User: A cysteine sits amid the helices where this nanobody is modelled on the HPt domain-containing protein from Monoglobus pectinilyticus.

The target is: MTIIEFWDELGIDKDEVSARFVGNMDLAAKCTMKYIDDNTFNELQTAMAEQNYSGIEIAAHTLKGVAGNLGFSEIQKIGQRMVDNVRANIYDSLDEDFEKLKIEQKKVCELAKQL

The starting binder is: QVQLVETGGGLVQTGGSLRLSCKASGRLDGRYVSGWFRQAPGKERDFVAKIRWSDGSTTYADSVKGRFTISRDNASNMVYLLMNNLKPEDTAVYYCAAGLDLFDDLEDPELYIYWGQGTQVTVSS

Modelled complex:
């Protein structure tokens, strides 16, 4: 599957993400595949399990940045909401947000394996 | 679109210092990492240093750690490489580069999008 087909399957704004890579589709695919192996999601999962709110903020902030650059808008949105809530000392929605994030992360990573 | 231009290269004696400058003609913001790479004759392009635009954090290759300093000036869109205690093995063409700040291991030149033309640094014995 091509990176363009990958973007189409996920409903990603192809023009926006392609512009970030200056039309370098091989680089976009390489960075998208590298996302599968990136440890940030696992760090967030560990921080959630330990109720380490400082660790949750750091990992969610990193994840939203990477996801946003790759066009994963829902992951970016959920990550930003988790960061904002931790900064506001609001912890009661974190579990629900993390469950939604796991669904989106699985969807993206399973499809990215077909690149 | 970003264009990168390096200046400050030249000939220097062993133990000397140089400061390389990299001017970006387009916007570099918190989405980007800037780096310096170098290529000696007959060798691959090697990582020297990188700096994140978001928070200014830096990483150095082991061979230059403690001798080289990467810095940035957000207002002027400038990235610098201060090279102290230069050695003949530092002789290379030095390249400024920029890429998206996606991963902690942005030491692979293939992950960088924008490249300068390079500036020659020659360290004589």
């Amino acid at each position: 599957m091509t990176i363009i087909e990958f973007w189409d399957e996920l409903g990603i704004d192809k023009d926006e993400v392609s512009a970030r890579f200056v039309g370098n589709m091989d680089l976009a695919a390489k960075c998208t595949m590298k996302y599968i192996d990136d440890n940030t999601f696992n760090e967030l999962q560990t921080a959630m399990a330990e109720q380490n709110y400082s660790g949750i903020e750091i990992a969610a902030h990193t994840l939203k940045g990477v996801a946003g650059n790759l066009g994963f808008s829902e992951i970016q949105k959920i990550g930003q909401r988790m960061v904002d809530n931790v900064r506001a000392n609001i912890y009661d929605s974190l579990d629900e947000d993390f469950e939604k994030l796991k669904i989106e992360q699985k969807k993206v990573c399973e499809l990215a394996k077909q690149l | 679109q970003v264009q990168l231009v390096e200046t400050g290269g030249g000939l220097v004696q062993t133990g000397g210092s140089l400061r390389l400058s990299c001017k970006a003609s387009g916007r570099l913001d918190g989405r980007y990492v800037s780096g310096w790479f170098r290529q000696a004759p007959g060798k691959e392009r090697d990582f020297v240093a990188k700096i994140r635009w978001s928070d200014g954090s830096t990483t150095y290759a082991d061979s230059v750690k403690g001798r080289f300093t990467i810095s940035r000036d957000n207002a002027s869109n400038m990235v610098y490489l201060l090279m102290n205690n230069l050695k003949p093995e530092d002789t290379a063409v030095y390249y400024c580069a920029a890429g998206l700040d996606l991963f902690d291991d942005l030491e692979d030149p293939e992950l960088y999008i924008y490249w300068g033309q390079g500036t020659q640094v020659t360290v004589s014995s």

How should I read the steps?

Expert: Every structure and binding effect here is computed, not measured. Numbering is sequential along each chain, not by an antibody scheme. Each step alters the best design so far, and only improvements carry forward.

User: What happens to affinity with Phe103Arg and Glu110Arg in CDR3?

Expert: Predicted affinity falls sharply, and no reliable pose remains. Phe103 lay against target Cys31, Lys34, Tyr35 and Asp38, while Glu110 formed a salt bridge with Lys30. Arginines near those lysines may be repelled.

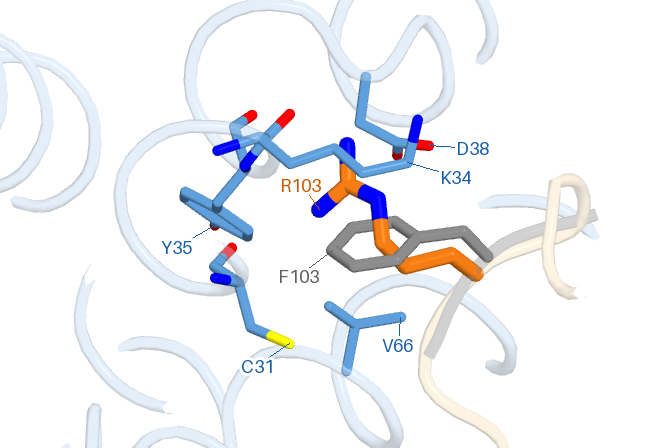
Phe103Arg overlaid on the earlier pose near target Cys31 and Lys34, with the old side chain gray, the new orange and target residues blue. These views use one predicted model apiece and draw its polar contacts as dashes; the text counts only contacts that most of the models share.

User: Is Phe103Trp with Tyr114Ile an upgrade?

Expert: No, a predicted sidegrade. Tryptophan covers much the same patch, adding target Val66 and a hydrogen bond to Asp38. Isoleucine, like tyrosine, touches target Val22.

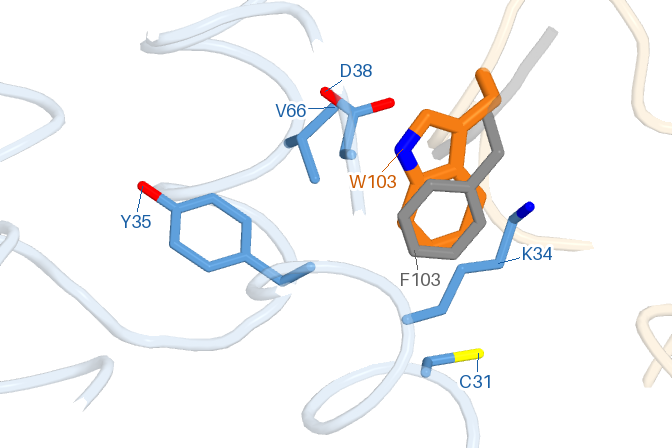
Phe103Trp beside target Cys31, Lys34, Tyr35 and Asp38.

User: Might Arg31Leu in CDR1 with Leu100Gln in CDR3 bind more poorly?

Expert: Yes, poorer binding is expected, with an uncertain pose. Removing Arg31's charge near target Arg20 could help, but polar glutamine may suit Leu100's place against target Arg20 and Phe21 badly.

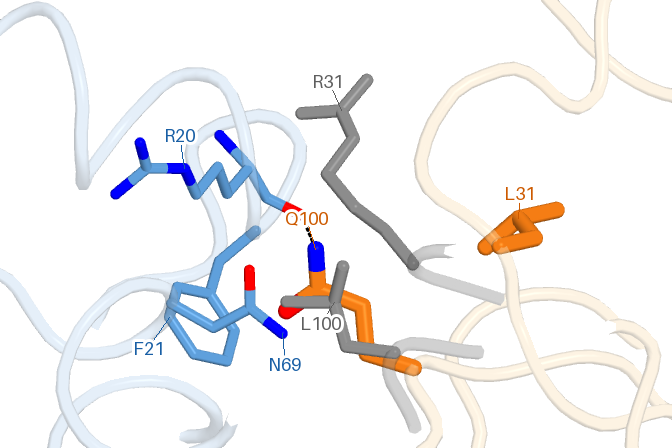
Leu100Gln and Arg31Leu near target Arg20, Phe21 and Asn69.

User: Would Leu100Tyr with Asp108Ser improve our hit?

Expert: No, a predicted setback, without a dependable pose. Tyrosine may crowd target Arg20 and Phe21, and serine cannot keep Asp108's salt bridge to target Lys30.

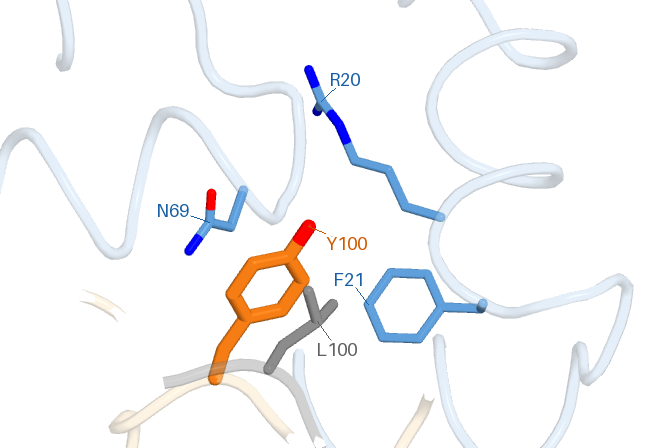
Leu100Tyr near target Arg20 and Phe21.

User: Would I regret ordering Leu111Phe with Ile113Leu?

Expert: No, predicted binding improves, so both carry forward. CDR3 position 111 shifts from target Lys30 and Lys34 to Leu27 and Cys31, plausibly a better nonpolar fit. Leu113 keeps isoleucine's contacts with target Phe21, Val22 and Leu27. The gain comes despite losing Asp108's salt bridge.

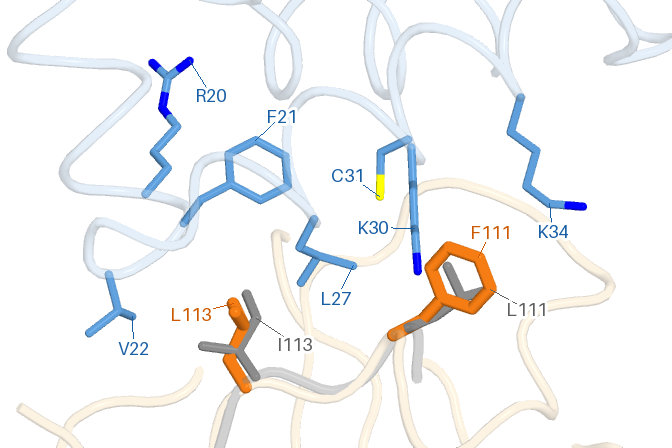
Ile113Leu and Leu111Phe by target Phe21, Leu27 and Cys31.

User: What does Leu102Asp do to affinity?

Expert: Predicted affinity plunges, leaving no credible pose. Leu102 nestled among target Phe21, Cys31, Asn69 and Leu70, and burying a charge in that mostly nonpolar spot is probably costly.

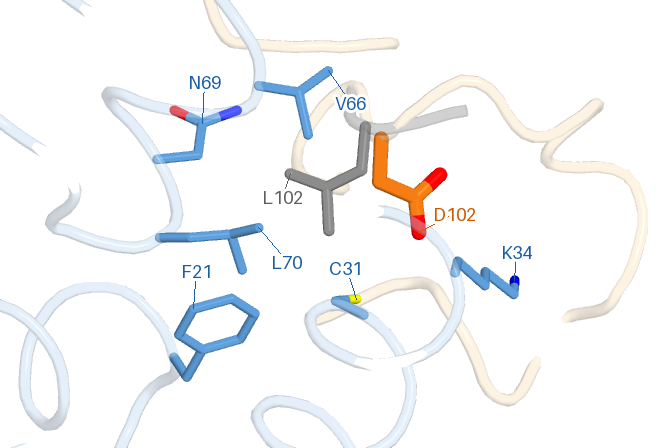
Leu102Asp among target Phe21, Cys31, Asn69 and Leu70.

User: Is Asp55Asn with Leu102Val an upgrade?

Expert: Yes, a predicted upgrade, and both stay. CDR2 position 55 makes no lasting contact either way. The smaller valine retains target Cys31 and Leu70, perhaps letting the loops settle: backbone hydrogen bonds appear from binder Arg31 to target Asn69 and binder Asp104 to target Asp38, though Asp105's salt bridge to target Lys34 goes. Neither change is tested alone.

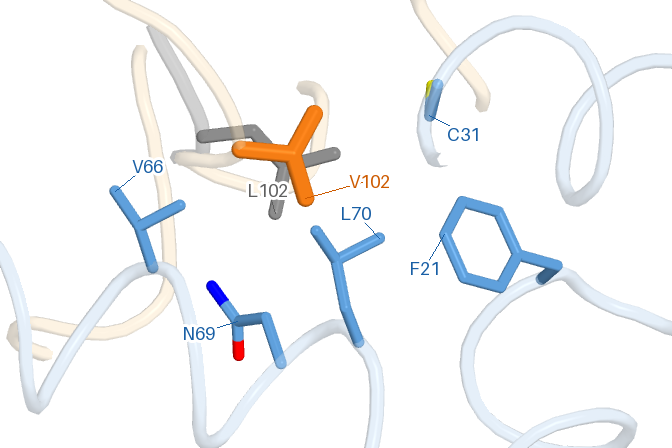
Leu102Val near target Cys31 and Leu70.

User: Might Val102Pro with Asp104Ser bind more poorly?

Expert: Yes, far poorer binding is expected, and the pose is unresolved. Proline may distort the loop where valine met target Cys31 and Leu70, disturbing position 104's backbone bond to target Asp38.

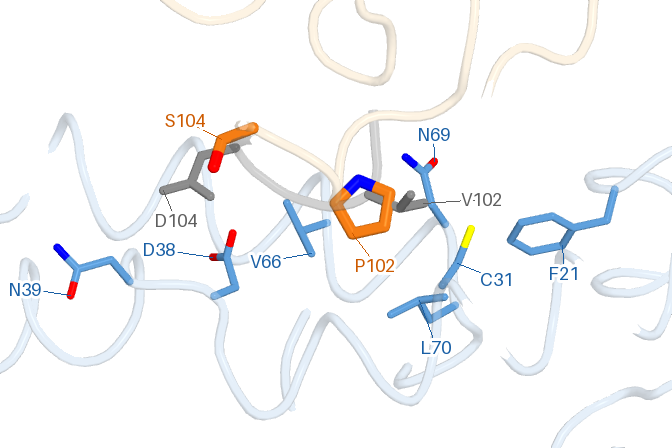
Val102Pro and Asp104Ser near target Cys31, Asp38 and Leu70.

User: Would Phe103Leu with Leu113Ala improve our hit?

Expert: No, a large predicted setback. Leu103 leaves target Cys31 and Lys34 for Tyr35 and Val66, and Asp104's backbone bond disappears. Alanine only grazes target Val22 and Leu27, where leucine covered Phe21 and Leu27. Both changes may cost nonpolar packing.

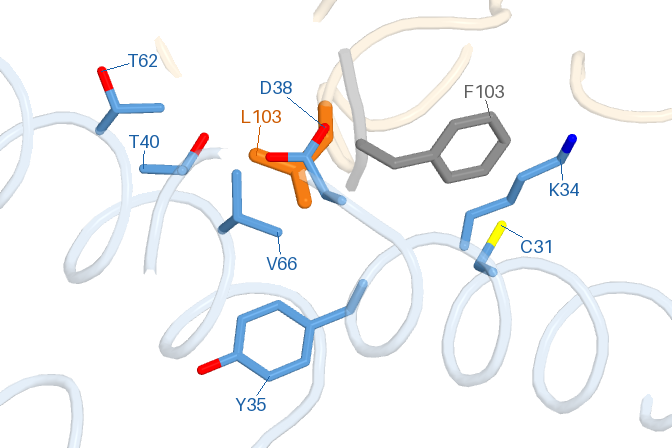
Phe103Leu among target Cys31, Lys34, Tyr35 and Val66.

User: Would I regret ordering Arg52His in CDR2?

Expert: Probably; predicted binding worsens. Arginine only brushed target Thr62 and Val66, and histidine makes no stable contact. Asp104's backbone bond also goes, so the effect may be indirect.

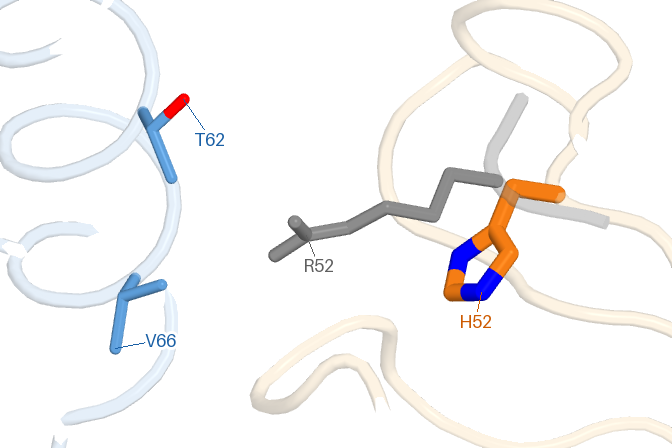
Arg52His near target Thr62 and Val66.

User: What happens to affinity with Asp104Leu and Leu113Pro?

Expert: Predicted affinity drops steeply, with no trustworthy pose. Leucine removes a like charge beside target Asp38, but proline probably compromises position 113's packing against target Phe21 and Leu27.

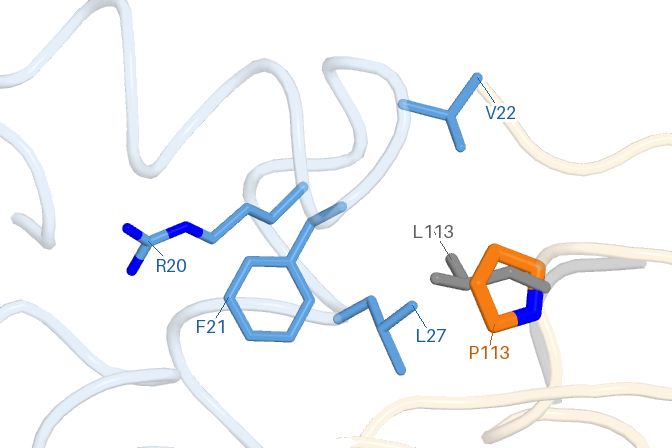
Leu113Pro near target Phe21 and Leu27.

User: Is Leu100Gln with Asp101Val an upgrade?

Expert: No, a major predicted downgrade, lacking a convincing pose. Leu100 rested on target Arg20, Phe21 and Asn69, and Asp101's backbone bonded to Asn69. Glutamine again may fit poorly, or valine may reshape the loop.

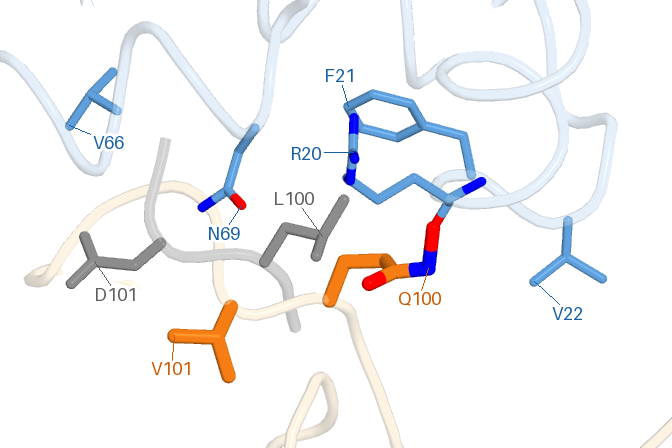
Leu100Gln and Asp101Val near target Arg20, Phe21 and Asn69.

User: Might Asp104Asn bind more poorly?

Expert: No, it is predicted to bind better and becomes the best design so far. The neutral amide keeps the backbone bond to target Asp38, packs against that residue and adds hydrogen bonds to Asn39 and Thr40. Relieving charge repulsion probably helps too.

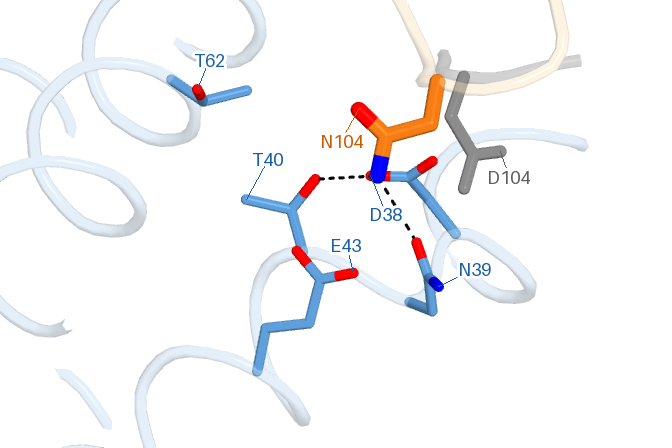
Asp104Asn beside target Asp38, Asn39 and Thr40.

User: Would Arg52His with Phe111Ser improve our hit?

Expert: No, a severe predicted setback. Phe111 spanned target Leu27, Lys30, Cys31 and Lys34, whereas serine scarcely reaches Leu27. His52 again lacks steady contact, but it cost less alone, suggesting the lost ring adds to the damage.

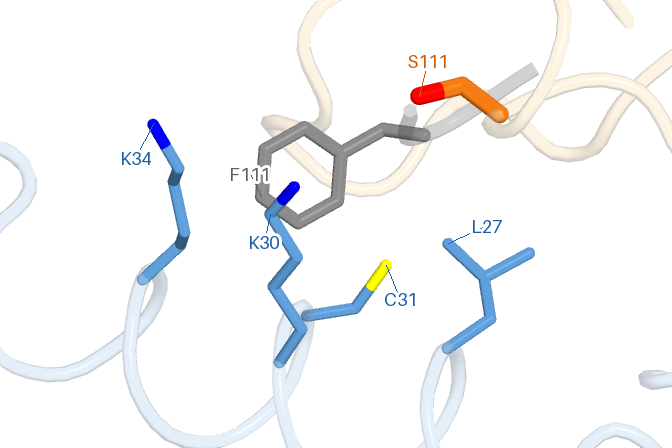
Phe111Ser by target Leu27, Lys30, Cys31 and Lys34.

User: Would I regret ordering Val102Phe with Phe103Leu?

Expert: Probably; predicted binding gets much worse. Phe102 keeps target Cys31 but loses Leu70, perhaps being too bulky. Leu103 retains only target Lys34, and Asn104's bond to target Thr40 breaks.

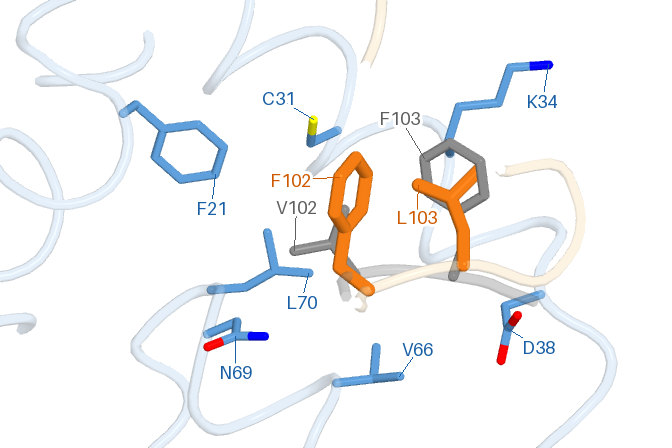
Phe103Leu and Val102Phe near target Cys31, Lys34 and Leu70.

User: What does Asn104Leu do to affinity?

Expert: Predicted affinity falls. The backbone bond to target Asp38 survives, but leucine's side chain cannot hydrogen-bond to Asn39 or Thr40, so neutrality alone seems insufficient.

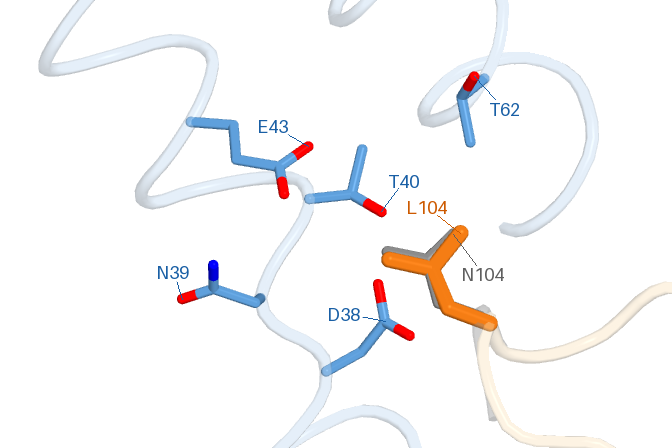
Asn104Leu beside target Asp38, Asn39 and Thr40.

User: Is Asp29Asn with Phe103Met an upgrade?

Expert: Yes, a predicted upgrade, and both are kept. CDR1 position 29 has no persistent contact before or after. Flexible methionine holds target Cys31 and Lys34 while releasing Asp38, and binder Arg31 gains another hydrogen bond to target Asn69. These contacts don't settle which change helps.

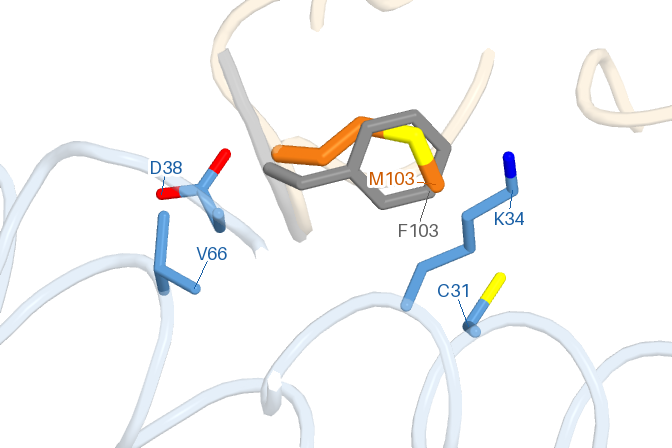
Phe103Met near target Cys31, Lys34 and Asp38.

User: Which design comes out best overall?

Expert: This latest one, carrying Asp29Asn, Asp55Asn, Leu102Val, Phe103Met, Asp104Asn, Leu111Phe and Ile113Leu. Its modelled interface is confident, and it is predicted to bind far better than the start.

Its sequence is: QVQLVETGGGLVQTGGSLRLSCKASGRLNGRYVSGWFRQAPGKERDFVAKIRWSNGSTTYADSVKGRFTISRDNASNMVYLLMNNLKPEDTAVYYCAAGLDVMNDLEDPEFYLYWGQGTQVTVSS

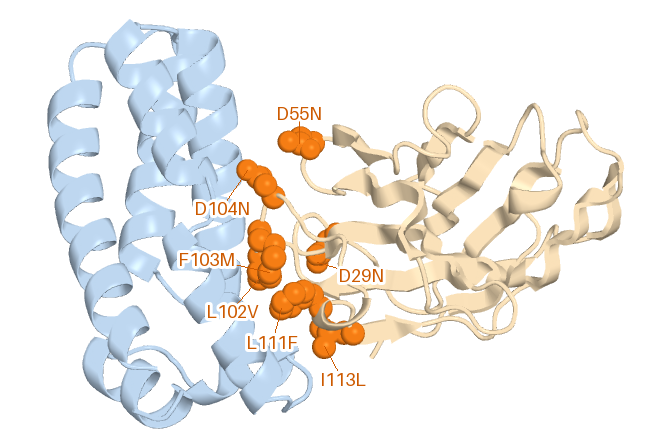
The final complex, with the target pale blue, the binder pale orange and side chains that differ from the start as orange spheres.

User: So what does this target want?

Expert: The predictions favor a largely nonpolar CDR3 surrounding target Cys31: compact valine at 102, methionine at 103 and an aromatic ring at 111. Leucines at 100 and 113 cover target Phe21. Several of these preferences rest on paired changes, so they are tentative.

At the rim, the predictions favor a neutral hydrogen-bonding side chain at 104, facing target Asp38, Asn39 and Thr40, and keeping Arg52. Binder Arg31 and Asp101 bond to target Asn69, while Glu110 pairs with target Lys30.

They disfavor charge at 102 and leucine at 104. With less certainty, they also argue against arginines facing the target's lysines, prolines at 102 or 113, bulk at 102, leucine at 103, glutamine or tyrosine at 100, and small side chains at 111 or 113.